Nanobody variants against a fungal tautomerase-like protein

The surface this nanobody covers is made of several helices and neighboring loops, with hydrophobic side chains lying among charged ones. It belongs to a tautomerase cis-CaaD-like domain-containing protein from leotiomyceta, and the sequence shown may be just one domain. All structures and changes in binding here come from computation, not measurement.

Target sequence: MPLWLIFHPDGTFEDDASKAAFSADITKYYTRIGLPAFYVVVNFIKMSENTVWVGGEKPKKPFIRITIDHIAVNLPNDDKIYRKAADGLDAVMKPHIDDKGYRSEFHVNETERRLWKIDGLHAPPFGSEEEKTWARDNRASPWEKSSL

Starting nanobody: EVQLVESGGGLVQPGGSLTLSCAASGFTIDLRLMAWYRQAPGKKRELVAGIVEEYFTRYMDSVKGRFTISRDNAKNSVYLQMNSLRAEDTAVYYCATADRTEEELPRGYADFNLWGQGTLVTVSS

In silico complex, binder last:
Amino acid sequence: MPLWLIFHPDGTFEDDASKAAFSADITKYYTRIGLPAFYVVVNFIKMSENTVWVGGEKPKKPFIRITIDHIAVNLPNDDKIYRKAADGLDAVMKPHIDDKGYRSEFHVNETERRLWKIDGLHAPPFGSEEEKTWARDNRASPWEKSSL
Amino acid sequence: EVQLVESGGGLVQPGGSLTLSCAASGFTIDLRLMAWYRQAPGKKRELVAGIVEEYFTRYMDSVKGRFTISRDNAKNSVYLQMNSLRAEDTAVYYCATADRTEEELPRGYADFNLWGQGTLVTVSS
């Protein structure tokens, strides 16, 4: 699944409306490429005062640090593709970070799909009828190999 | 008229290579989820590879590292480069897409409902 860990200081993302808007844009980014919406998990992790340090100093502007884990999306090992993918993720963040005057840094980890379960179930293969059912229903449900 | 036309199939020895092409007409492939499926005699059709944009690719496990899906939006075409071919890769290969845009995928649901007629790949000694 795409997992976004959004580490943010006090004074940023304080209300449900700002979290919902950012989470919705993140979810849309992945659903347009055929991932079920509920695969997308976003955690907002508020950092205590004086716990964010960059280059050995306190940031002068709010600094947002994002870790992204991709399981259901893997990229070819190609520099142009990586740059284009990173630019696409940056564009999703821009209205919620840059446009608010915040600074940021993010990176993506790609992880092993076979070490992944949702509600105790293995996810169905890409493009399978079972994946279509999960996407349509927006939830995991049993299928032939979901418990094997 | 809207259609997908596959080409490039043929007879090849084990360990050989082929490049399949899929030309789309009557619509643009931009922003669409494009896929290659295959069907061996007596078996169900199975997803081989999928691609969105230039870089979001997915492969079935048995072809990962041997096959590469790509697209050329200027030529309105999708390709499948098949290397290190094996006898079990023998099948009719189909190009497919959902006849939908990203705005029609609110939960990521994709229904592949536009298919080509297929191109035969035979891997044999």

Residues are numbered sequentially along each chain, without an antibody numbering scheme. Each round edits the template, meaning the best design so far.

1. What follows from G to D at position 50, E to D at 53 and R to Y at 58 in CDR2, with F to Y at 112 in CDR3? The variant ranks far lower, and the template stays. In the template, binder E53 forms a salt bridge with target R32, while binder R58 pairs with target E131 and lies against L35 and F126. Shortening one charged side chain and neutralizing the other could disrupt both pairs, but the variant cannot be placed reliably and no edit can be singled out.

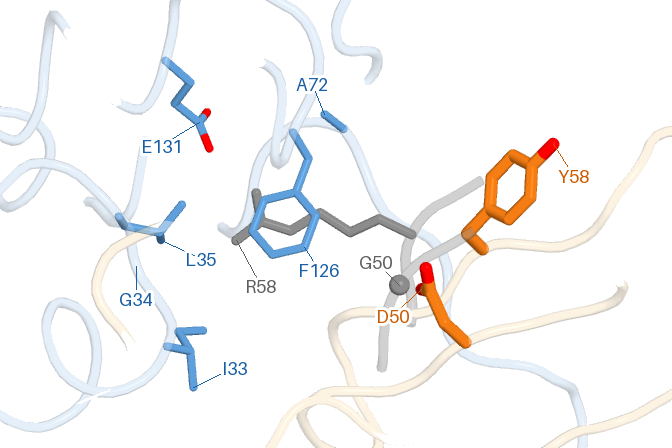
R to Y at position 58 and G to D at 50 near target L35, F126 and E131, with old side chains gray, new ones orange and target residues blue. These views use one predicted model apiece and draw its polar contacts as dashes; the text follows the consensus of the predictions, so the two can differ.

2. How does Y to V at position 55 in CDR2 fare alongside P to G at 106, R to Y at 107 and G to S at 108 in CDR3? The calculation strongly disfavors the set, which is dropped. Binder Y55 originally rests on target I81, K84 and A85, and binder R107 makes a backbone-to-backbone hydrogen bond with target A37. The new contacts are uncertain. Valine's shorter reach may contribute, as may a loop reshaped by changing proline and glycine.

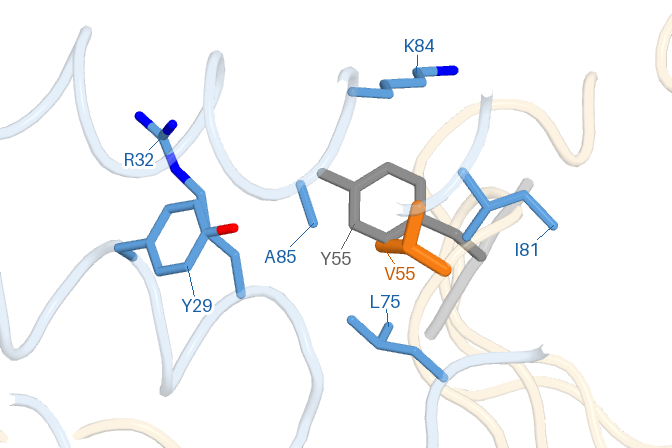
Y to V at position 55, beside target Y29, I81, K84 and A85.

3. What does R to I at position 107 do alone? It is predicted to weaken binding and is not kept. Besides its bond to target A37, the binder's arginine hydrogen-bonds to the backbone of target R136 and leans on N138. The variant has no dependable placement, but a branched, wholly nonpolar side chain may suit this polar edge poorly.

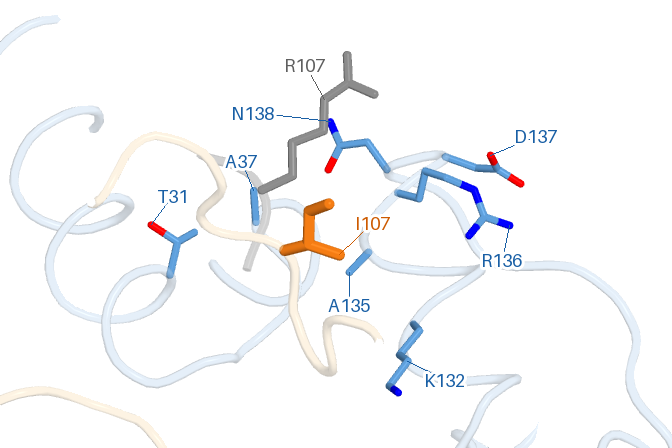
R to I at position 107, overlaid on the template's pose near target A37, R136 and N138.

4. And R to M at position 107? This also ranks lower, so arginine stays. Methionine is flexible and unbranched, which suggests that branching is not the whole problem near target R136 and N138. Like isoleucine, it lacks a flat, polar end, although its own contacts remain unresolved.

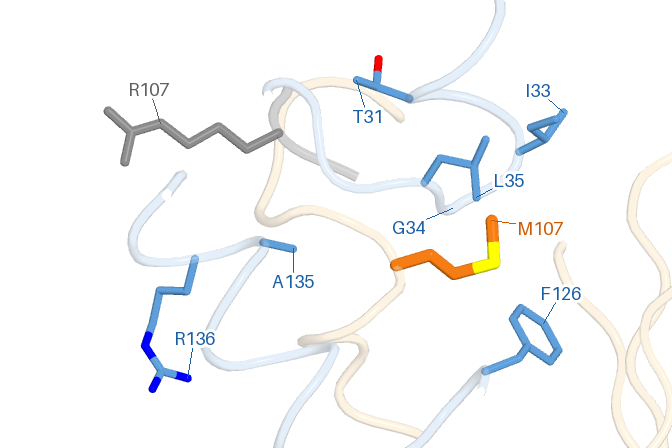
R to M at position 107, overlaid on the template's pose with target L35, A135 and R136.

5. What if T to D at position 57 in CDR2 accompanies R to I at 107? Predicted binding weakens sharply, and neither edit is retained. Binder T57 only grazes target N74 and P76. The drop exceeds that for isoleucine alone, suggesting an added cost from aspartate, but without a reliable model of the complex the contacts cannot explain it.

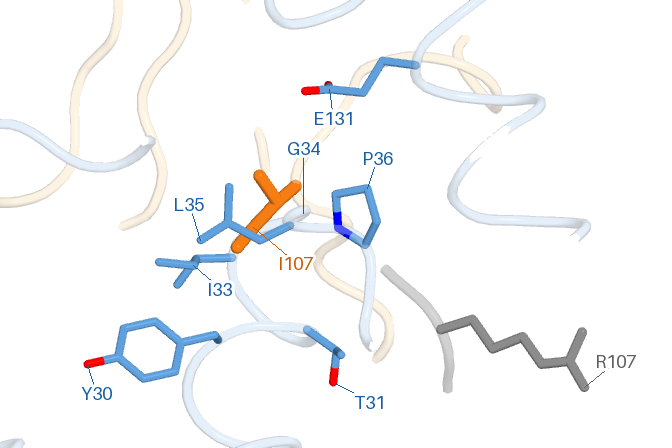
R to I at position 107, with this variant overlaid on the template's pose near target T31, L35 and P36.

6. Where does a variant rank with L to D at position 33, E to F at 53, Y to V at 55 and Y to M at 109, spanning all three CDRs? It ranks lower and is set aside. The edits remove the acid that pairs with target R32 and two binder rings: Y55, against target I81, K84 and A85, and Y109, against target K132, A135 and R136. Any of these losses could matter, and how the variant sits is unclear.

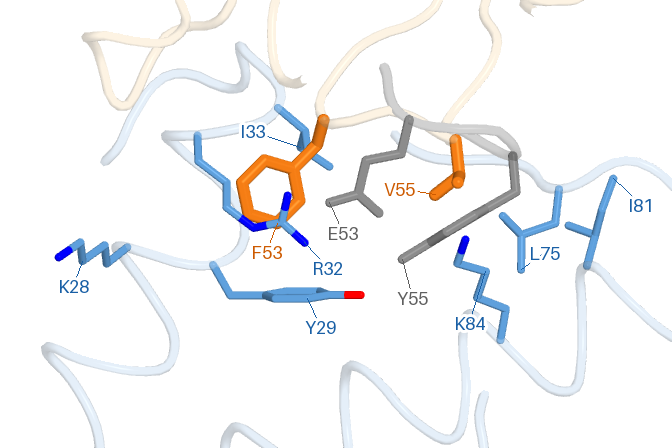
Y to V at position 55 and E to F at 53, overlaid on the template's pose near target Y29, R32 and K84.

7. What comes of E to D at position 54 in CDR2? The edit is predicted to strengthen binding greatly and enters the template. Both acids form a salt bridge with target K84, but aspartate, one carbon shorter, also nestles against the lysine. Binder L33 and R58 gain contact with target I33, while binder F56 loses target L75. The shorter link may let the loop seat more snugly.

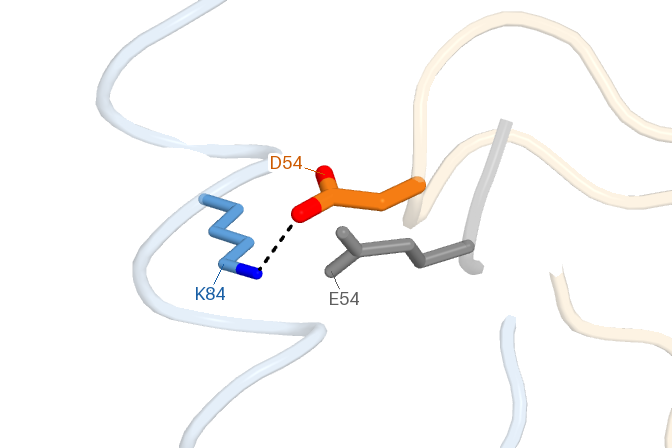
E to D at position 54, beside target K84.

8. How does the design respond to F to G at position 56 in CDR2? It ranks far lower, so phenylalanine remains. The ring fills a hydrophobic patch formed by target Y29, Y30, I33 and V73, whereas glycine scarcely reaches I33. Neighboring binder Y55 now lies against target Y29 but loses its hydrogen bond to it, along with its contact with target A85. The phenylalanine probably both buries this patch and positions its neighbor.

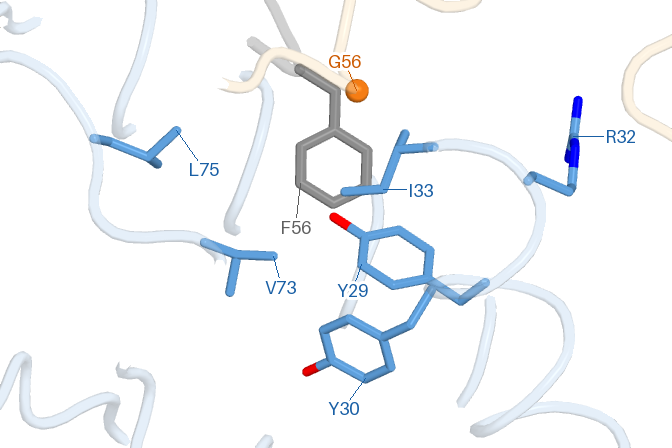
F to G at position 56, among target Y29, Y30, I33 and V73.

9. What about Y to E at position 55, F to Y at 56, R to L at 58 and R to V at 107? Together they are heavily disfavored by the calculation, leaving the template unchanged. Binder Y55 had hydrogen-bonded to target Y29 and R32, and leucine cannot replace the salt bridge from binder R58 to target E131. A hydroxyl at 56 might also be awkward to bury. With simultaneous edits and no trustworthy placement, these remain possibilities.

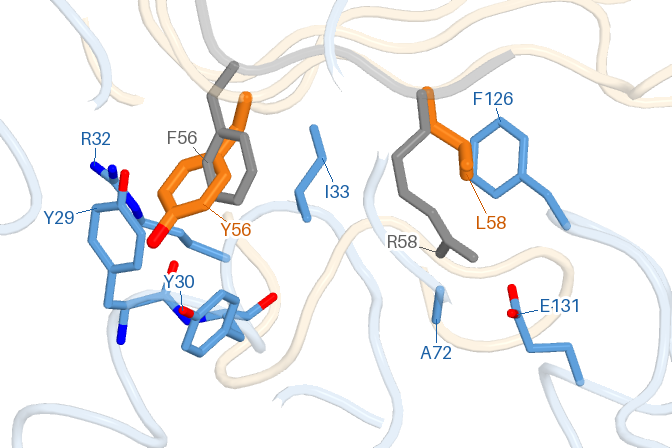
F to Y at position 56 and R to L at 58, overlaid on the template's pose near target Y29, I33, F126 and E131.

10. What is the effect of Y to M at position 59 in CDR2 with A to V at 110 in CDR3? The pair is favored by the calculation, and both edits carry forward. Position 59 skims target P76 and F126 before, and only F126 after. Position 110 brushes target K132 and, as valine, G34 too. Binder Y55 also picks up target I81, but these modest shifts do not clearly explain the gain.

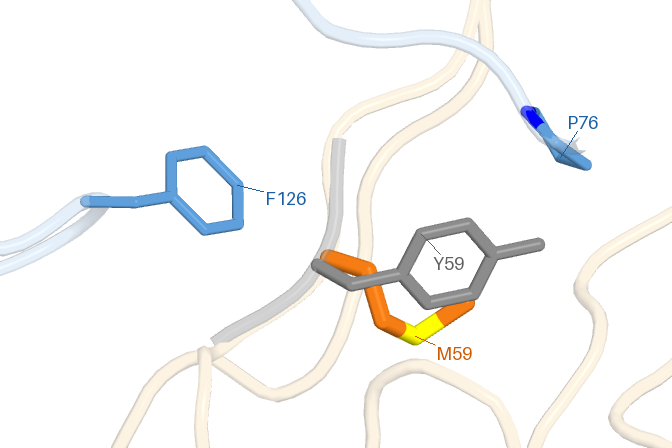
Y to M at position 59, near target P76 and F126.

11. What happens with L to G at position 31 in CDR1, M to Y at 59, P to K at 106 and R to Y at 107? The variant ranks higher and becomes the template. Binder Y107 keeps the backbone bond to target A37 and the contact with N138, though the bond to R136 goes. Its flat, polar-tipped ring may substitute for arginine better than nonpolar chains do.

The binder's restored Y59 rests on target P76, its K106 lightly meets target T27, T31 and A37, and its position 31 still makes no lasting contact. Binder L105 and D111 gain contact with target K28 and K132 respectively, while binder Y55 and Y109 lose target I81 and A135. Credit belongs to the whole set, since Y107 also appeared in the disfavored variant of round 2.

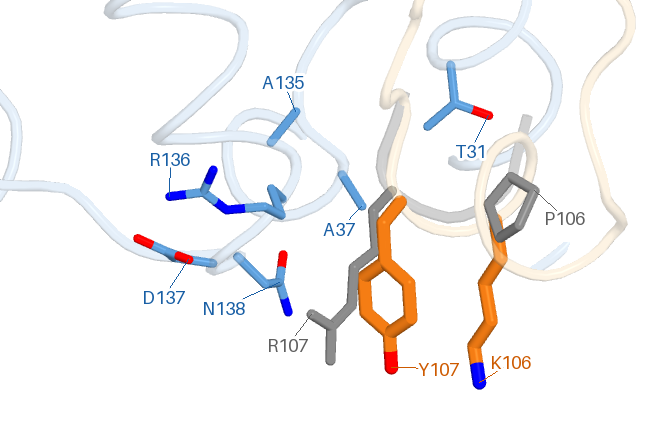
R to Y at position 107 and P to K at 106, near target T31, A37, R136 and N138.

12. How does Y to I at position 55 compare? It is predicted to weaken binding greatly and is discarded. Isoleucine still lies against target K84 and A85 but cannot hydrogen-bond to Y29, and binder L105 loses target K28. Hydrophobic contact alone appears insufficient here.

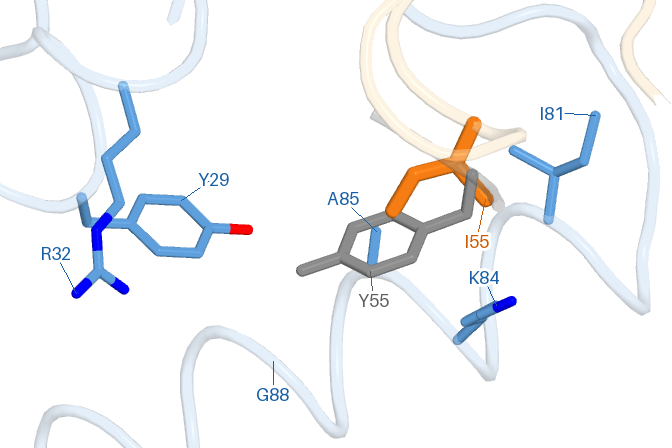
Y to I at position 55, beside target Y29, K84 and A85.

13. What results from L to F at position 33 in CDR1 and T to I at 57 in CDR2? The calculation disfavors them, and the template holds. Binder F33 keeps target I33 and adds F126, while binder I57 firms up a glancing contact with target P76. In CDR3, however, R100 and L105 stop resting on target R32, and L105 also leaves target K28. Added bulk in one place may displace contacts in another.

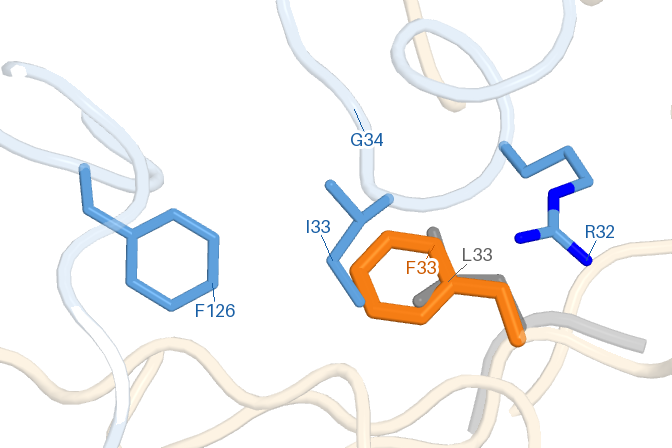
L to F at position 33, near target I33 and F126.

14. Where do Y to W at position 55 and E to Y at 102 in CDR3 lead? The design ranks lower and is not adopted. Tryptophan covers target Y29, L75, K84 and A85 but gives up the hydrogen bond to Y29. Binder Y102 leans on target R32, whereas glutamate only grazed target K28. Despite further gains elsewhere, binder F56 loses target Y30, binder R58 loses target L35, and binder R100 loses its bond to the backbone of target T31. The new contacts apparently fail to repay those lost, though neither edit is isolated.

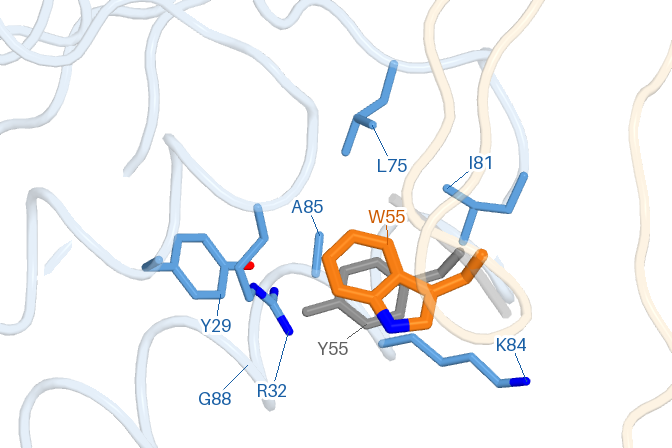
Y to W at position 55, among target Y29, L75, K84 and A85.

15. What does R to F at position 58 in CDR2 bring? Predicted binding is much weaker, so arginine is retained. It stretches across target I33, L35 and F126 and forms a salt bridge with E131, despite the like charge of target R113 nearby. Phenylalanine keeps only F126, and binder L33 and L47 lose target I33 and F126 respectively. This site seems to need both length and a positive tip, consistent with the tyrosine and leucine variants.

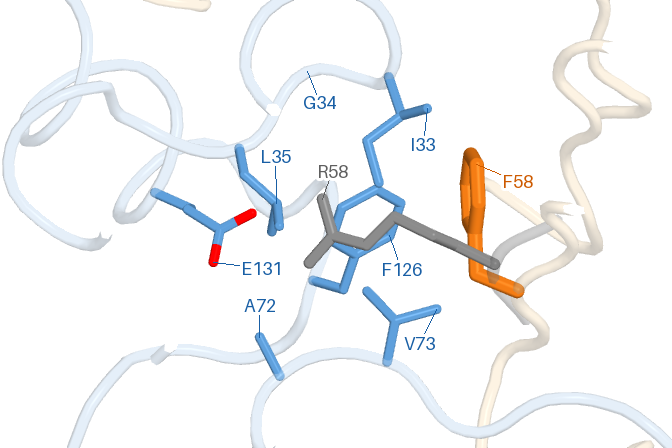
R to F at position 58, near target I33, L35, F126 and E131.

The best design overall is the template from round 11, which ranks far higher than the start. It carries L to G at position 31, E to D at 54, P to K at 106, R to Y at 107 and A to V at 110.

Final nanobody: EVQLVESGGGLVQPGGSLTLSCAASGFTIDGRLMAWYRQAPGKKRELVAGIVEDYFTRYMDSVKGRFTISRDNAKNSVYLQMNSLRAEDTAVYYCATADRTEEELKYGYVDFNLWGQGTLVTVSS

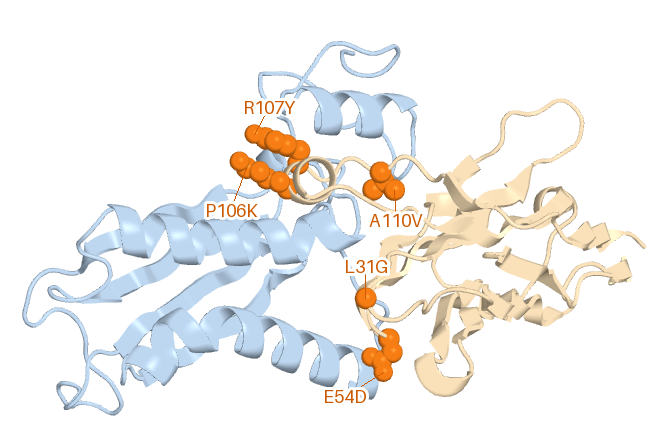
The whole final complex, with the target pale blue, the binder pale orange and side chains that differ from the start as orange spheres.

Against this target, the predictions favor an interface centered on CDR2. They prefer a short acid at binder position 54 for target K84, tyrosine at 55 to hydrogen-bond with target Y29, phenylalanine at 56 for the hydrophobic patch around target I33, and arginine at 58 to reach target E131. Binder E53 adds a salt bridge to target R32, though it is never edited alone.

In CDR3, the favored designs have arginine or tyrosine at 107, with the backbone bonded to target A37. The best also holds target R32 with binder R100 and L105, and target K132 with binder Y109 and D111. The predictions argue against nonpolar chains at 107, removing the ring at 56, losing the hydroxyl at 55 or the charge at 58, and adding bulk that gains contacts at the expense of existing ones.